# Changing a nanobody against a winged helix-turn-helix regulator

The target is a winged helix-turn-helix transcriptional regulator from Candidatus Thermoplasmatota, or possibly one domain of it. Every structure and every verdict on binding here comes from computation, with nothing measured.

Target sequence: MRISARSKVGRILKAIQDNYPISVSELSKLLGMGERELKSILNELEKRGIIGLDVLPDKAYPRILVPLSFYEASEEQRRFVKRRKRKKVRELPGYL

Starting nanobody: QVQLQESGGGLVQPGGSLTLSCAASGYTDSIYYMGWFRQAPGKENEGVAAIFVKNGKATYADSVKGRFTISRDNAKDTVYLRMNSLKPEDTAIYYCASVGSSYGSPRFEEYWGQGTQVTVSS

Predicted starting complex, target first:
């Protein structure tokens, strides 16, 4: 999965990757994000199979389930650069 | 691919002590954490203690804090639950569990032992 390191979701996933094992409550404090908002995002990521939530005797701990690749450019900058470079890709063999 | 074998259960008097062990075998290089869960008759399965492989962080249910200690011997792939000051309420089947991934798979895999009985009675 490729994701901007500047996006909200990108910051969440980066923090999980760098600090595991980290509880949801600790992650909330680290990111300065309300627990309700964070849990909502984490539930969506779990639904997509991007993370798992391990419910341990004390707290819940998010874990990355997929390979992640972070990029620093914004989505708009990335789309601009990619569009200029890709004009010929539609003719590649193997696309039906 | 991971097999778990519990041992150390038995009958003890209130206030007594017991140590459970759980030996992991198979491909154990991708375990994220191991833990102990228990089930008393007519009750739901509940987490007792867990230990993370990466940094040795331990977590405990409130009901066992200060009485139980989880530890792991990385050289033997064995997890221990030292239970002190045992109460009748601790009577249950105790299960060892591990969570990790198979080689080449990002999905978690959950493995459970067969359980060992702990009975606290006078």

Numbering is sequential along each chain, and residues belong to the nanobody unless marked as the target's.

The starting design sits on the target through CDR1 and CDR2. In CDR1, Y32 lies against target R63, and Y33 against target D54 and L56. In CDR2, F52 nestles among target P21, L56 and Y61, while A50 meets target L56, N55 target P21, and T59 target D58 and Y61. K54 hydrogen-bonds to the backbone of target Y20, and K57 forms a salt bridge with target E26.

1. Changing Y to Q at position 33, F to V at 52, T to N at 59 and V to I at 99 is expected to reduce affinity greatly. The variant cannot be placed reliably. Losing two rings that cover target L56 is a plausible cause, though no change is isolated.

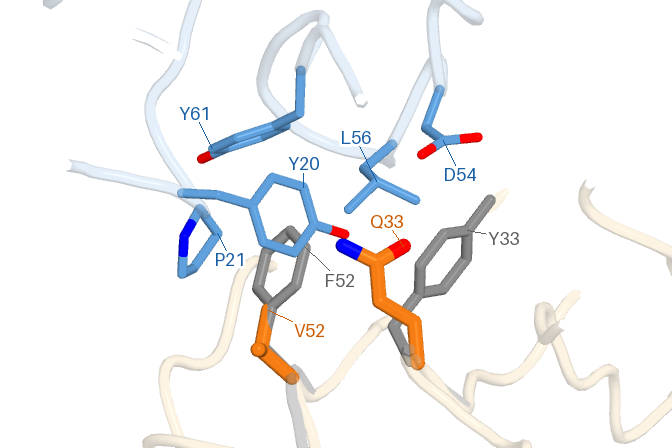
Y to Q at 33 and F to V at 52, overlaid on the earlier pose, with old side chains gray, new ones orange and target P21, D54, L56 and Y61 blue. Each close-up shows one of several predicted models, with close polar atoms joined by dashes; the text counts only contacts that most of the models share.

2. With Y to W at position 32, G to A at 100, R to Y at 107 and F to Y at 108, the variant is inferior by the score. Tryptophan may fit poorly where Y32 meets target R63, but there is no dependable pose to confirm this.

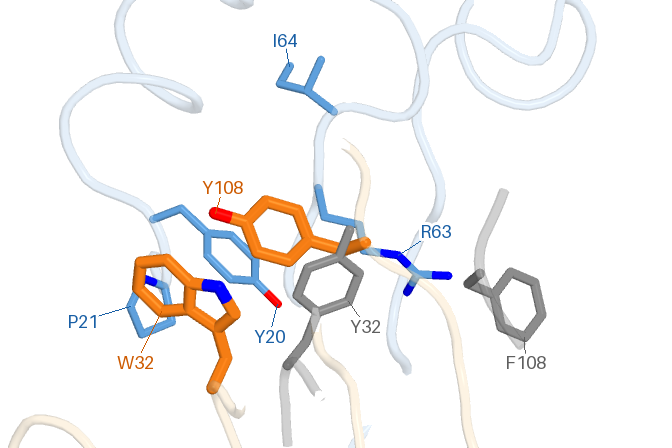
Y to W at 32 and F to Y at 108, near target Y20, P21, R63 and I64.

3. F to S at position 108 is expected to enhance affinity. This CDR3 phenylalanine only grazes target R63 and L65, whereas serine hydrogen-bonds to that arginine. A small hydroxyl-bearing side chain seems to suit the charged neighbour better. The variant becomes the running best.

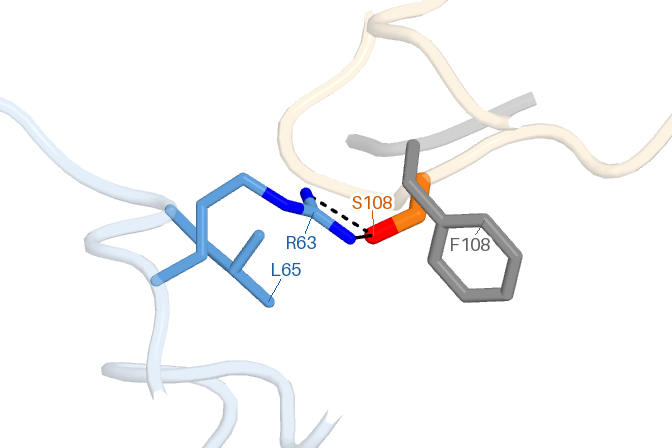
F to S at 108, beside target R63 and L65.

4. S to G at position 30 with E to K at 110 is superior by the score, and both are carried forward. Neither position holds a steady target contact before or after. The benefit may be indirect, since V99 now settles against target R63, and R107 against target L65.

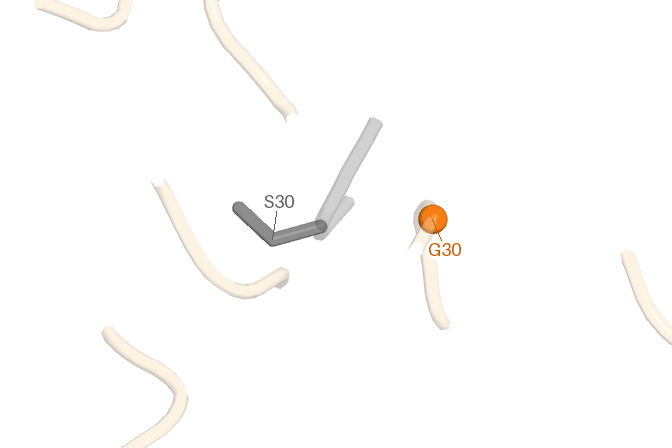
S to G at 30, with no target residue close enough to draw.

5. Changing Y to W at position 33, F to L at 52, V to A at 99 and R to L at 107 is expected to reduce affinity. W33 and A99 preserve their contacts, but L52 loses target Y20 and L56, and L107 loses target G49 and L65. The K54 and S108 hydrogen bonds also disappear. Gains that include a K57 salt bridge to target D58 apparently fail to compensate.

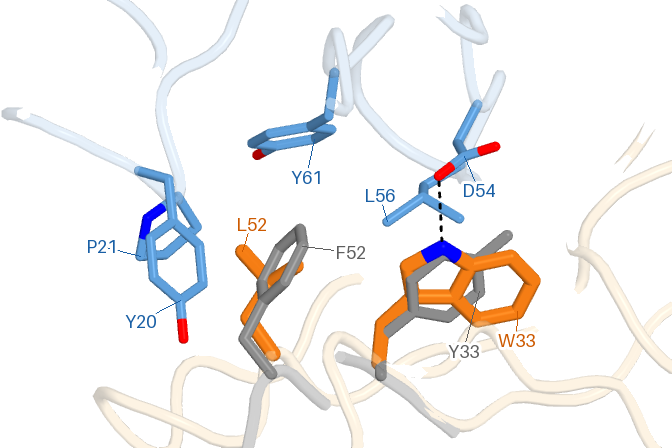
F to L at 52 and Y to W at 33, among target Y20, P21, D54, L56 and Y61.

6. V to A at position 99 with Y to G at 103 leaves predicted affinity about level, so the running best stays. Alanine still reaches target R63, and position 103 has no lasting contact either way, suggesting that the extra bulk is dispensable.

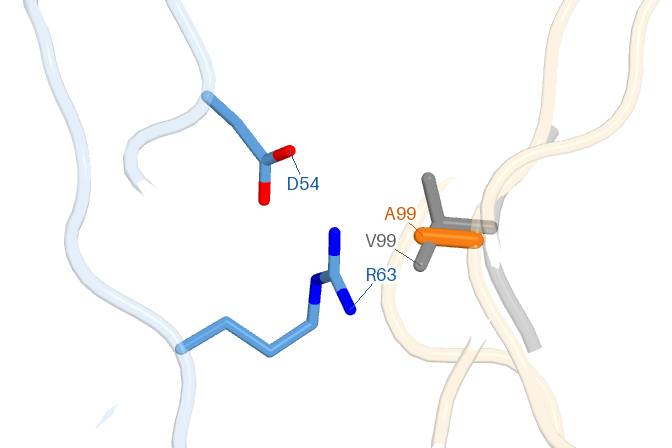
V to A at 99, near target D54 and R63.

7. R to Y at position 107, on its own, is far inferior by the score. Arginine hydrogen-bonds to the backbone of target G49 and rests on target L65. Tyrosine lies against target L65 and V66 but loses that bond, so arginine's reach or charge may be worth more than aromatic packing.

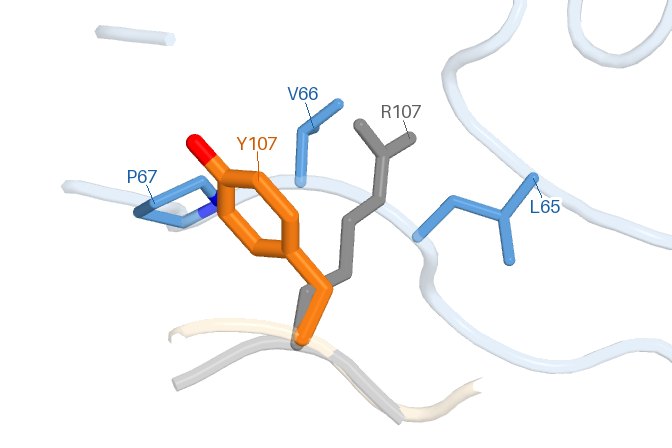
R to Y at 107 near target L65, V66 and P67, with the old binder overlaid on the new pose.

8. Pairing S to Y at position 102 with R to Y at 107 is expected to reduce affinity sharply. Y102, like the serine, finds no steady partner. Y107 trades target G49 and L65 for target P67, again giving up the backbone hydrogen bond.

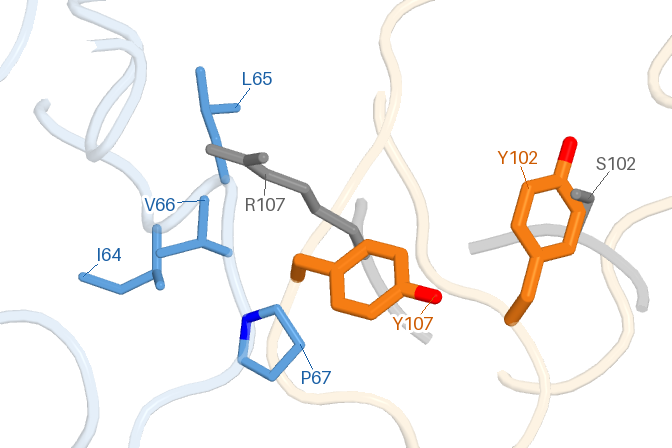
R to Y at 107 and S to Y at 102 near target I64 through P67, with the old binder overlaid on the new pose.

9. Together, D to Y at position 29, A to T at 58, V to A at 99 and G to A at 100 are expected to enhance affinity, giving a new running best. A99 stays against target R63, the other three make no steady contact, and Y33 loses a hydrogen bond to target D54. The contacts do not explain the gain.

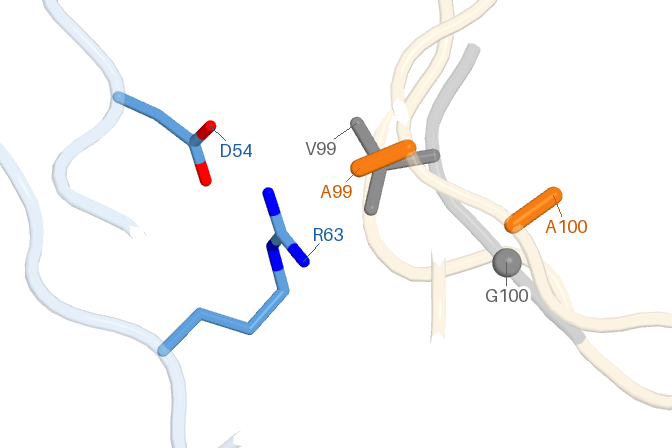
V to A at 99 and G to A at 100, near target D54 and R63.

10. F to G at position 52 is far inferior by the score. The ring spans target Y20, P21, L56 and Y61, while glycine merely brushes the proline. K54 and N55 shift to the backbones of target Q17 and N19, and K57 loses its hydrogen bond to target Y61. The ring probably anchors CDR2 on this hydrophobic patch.

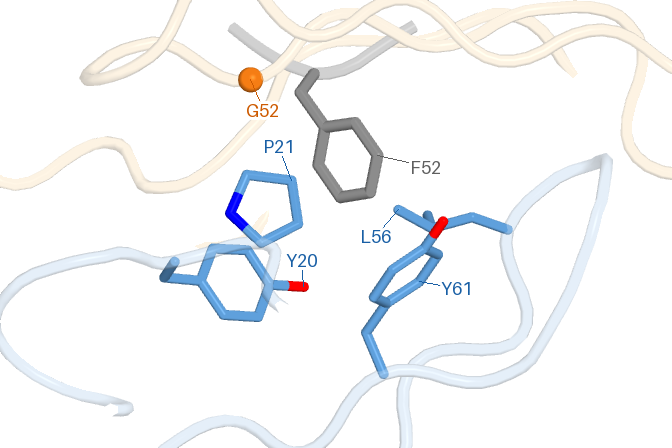
F to G at 52, facing target Y20, P21, L56 and Y61.

11. S to W at position 108 is expected to reduce affinity greatly. Serine hydrogen-bonds to target R63, whereas the tryptophan variant has no reliable placement. Since phenylalanine also trails serine, large rings seem poorly suited here.

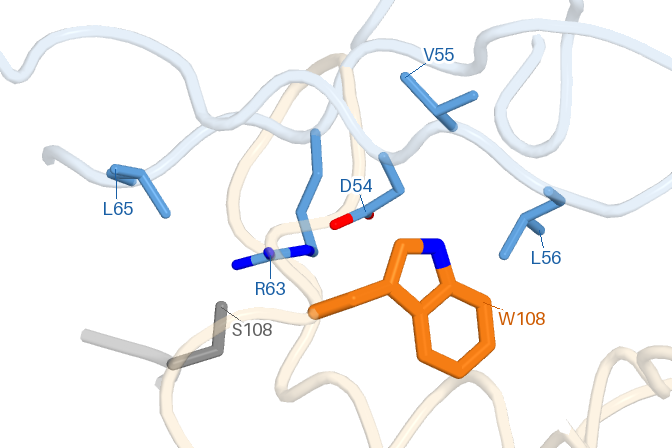
S to W at 108, overlaid on the earlier pose near target D54, L56, R63 and L65.

12. The variant with Y to K at position 32 and F to L at 52 is much inferior by the score. K32 keeps target Y20 but exchanges target R63 for P21. L52 retains only target P21, and A50, K54 and N55 lose contacts too. Leucine may cover the patch poorly, though either change could be responsible.

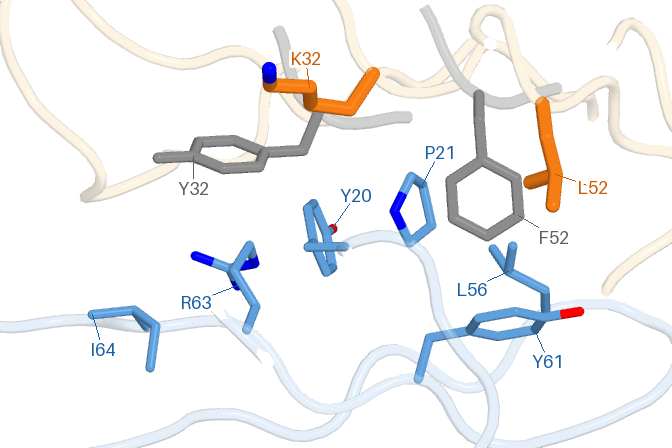
F to L at 52 and Y to K at 32, among target Y20, P21, L56, Y61 and R63.

13. Changing Y to F at position 32, F to V at 52, T to Y at 59 and A to L at 99 is expected to reduce affinity steeply. All four original residues touch the target, and no trustworthy pose emerges without them. Removing the F52 ring is again a suspect.

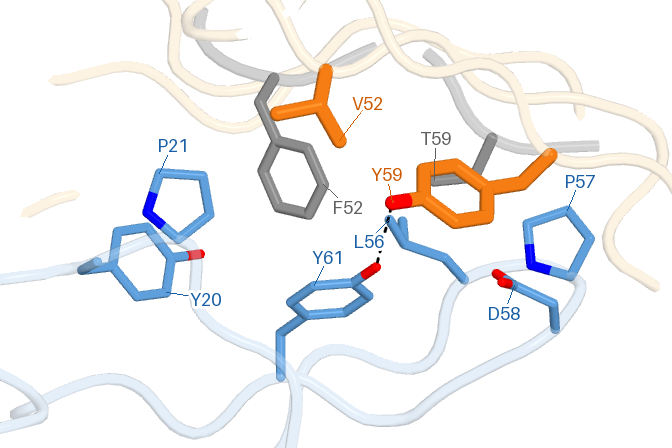
T to Y at 59 and F to V at 52, near target P21, L56, D58 and Y61.

14. Y to V at position 32 plus A to M at 50 proves far inferior by the score. V32 loses target R63, and M50 meets target D54 instead of L56 and P57. The pose shifts, taking Y33 and F52 off target L56. Methionine may be too long for alanine's space, although the lost tyrosine could also matter.

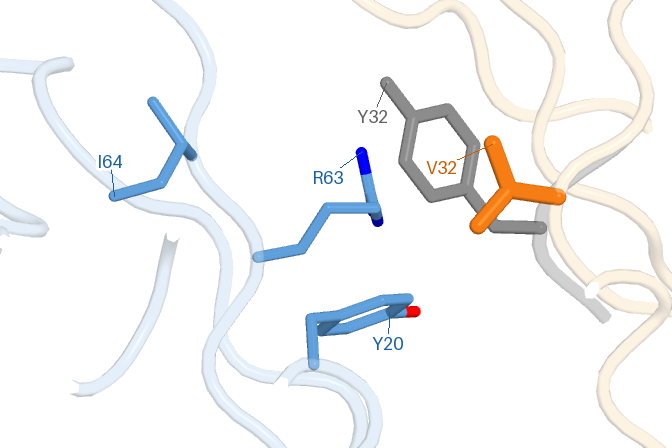
Y to V at 32, beside target Y20, R63 and I64.

15. F to L at position 52, K to E at 54, K to A at 57 and R to S at 107 are together expected to reduce affinity greatly. No pose is dependable. Besides the ring, the variant removes the lysines that bond to target Y20, E26 and Y61, so several losses may add up.

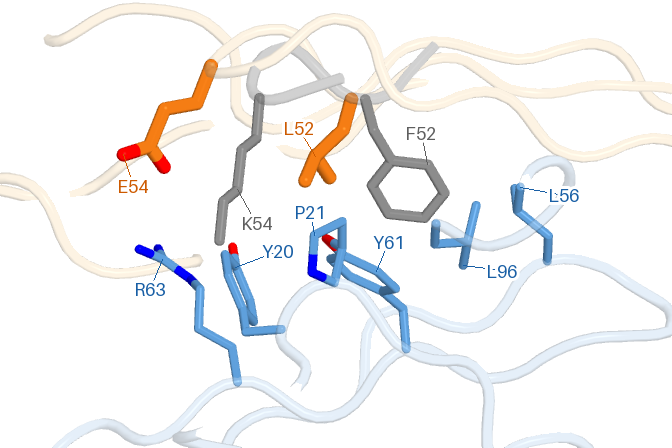
F to L at 52 and K to E at 54, near target Y20, P21, L56 and Y61.

16. Combining Y to L at position 32, K to R at 54, T to K at 59 and K to R at 110 is inferior by the score. L32 and R54 keep their partners, and R110 preserves the salt bridge that K110 now makes with target D54. K59 gains a bridge to target D58, but K57 loses target E26 and Y61, and A50 loses target L56. Those losses may outweigh the added charge pair.

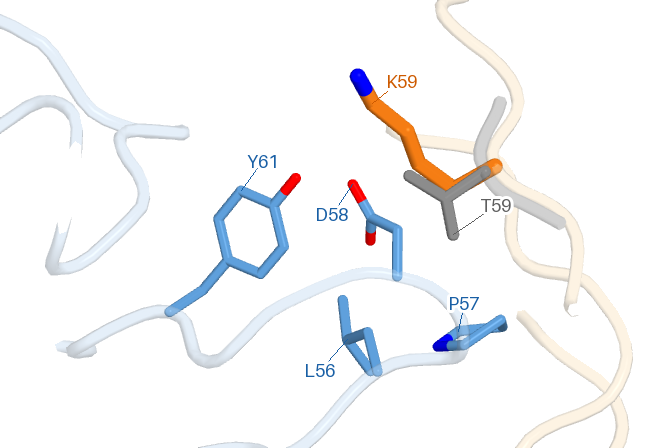
T to K at 59, near target L56, P57, D58 and Y61.

The overall best is variant 9, far superior to the start by the score and with a confidently predicted interface. Its changed residues are Y29, G30, T58, A99, A100, S108 and K110.

Final sequence: QVQLQESGGGLVQPGGSLTLSCAASGYTYGIYYMGWFRQAPGKENEGVAAIFVKNGKTTYADSVKGRFTISRDNAKDTVYLRMNSLKPEDTAIYYCASAASSYGSPRSEKYWGQGTQVTVSS

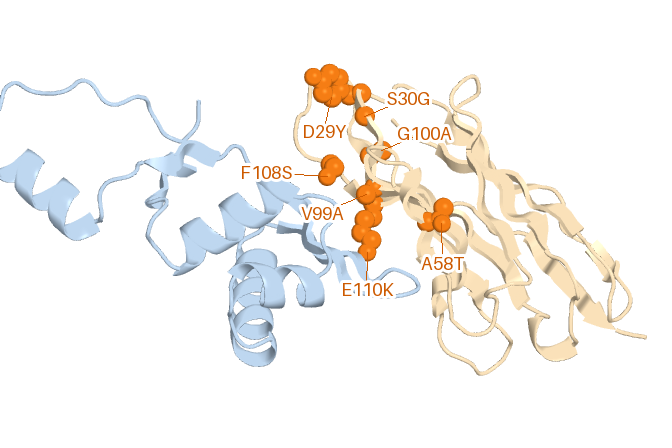
The final complex, with the target pale blue, the binder pale orange and side chains that differ from the start as orange spheres.

For this target, the predictions favor an aromatic core: F52 across target Y20, P21, L56 and Y61, flanked by Y32 on target Y20 and R63 and Y33 on target D54 and L56. They favor small residues nearby, with A50 against target L56 and P57, A99 against target R63, and S108 hydrogen-bonded to that arginine. Lysines complete the interface, with K54 at the backbone of target Y20, K57 at target E26 and K110 at target D54.

The clearest changes to avoid, each tested alone, are stripping the ring from position 52, placing a large ring at 108 and replacing R107 with tyrosine. The other preferences rest on combined changes and are less certain. Throughout, a new contact does little for predicted affinity when established ones are lost in exchange.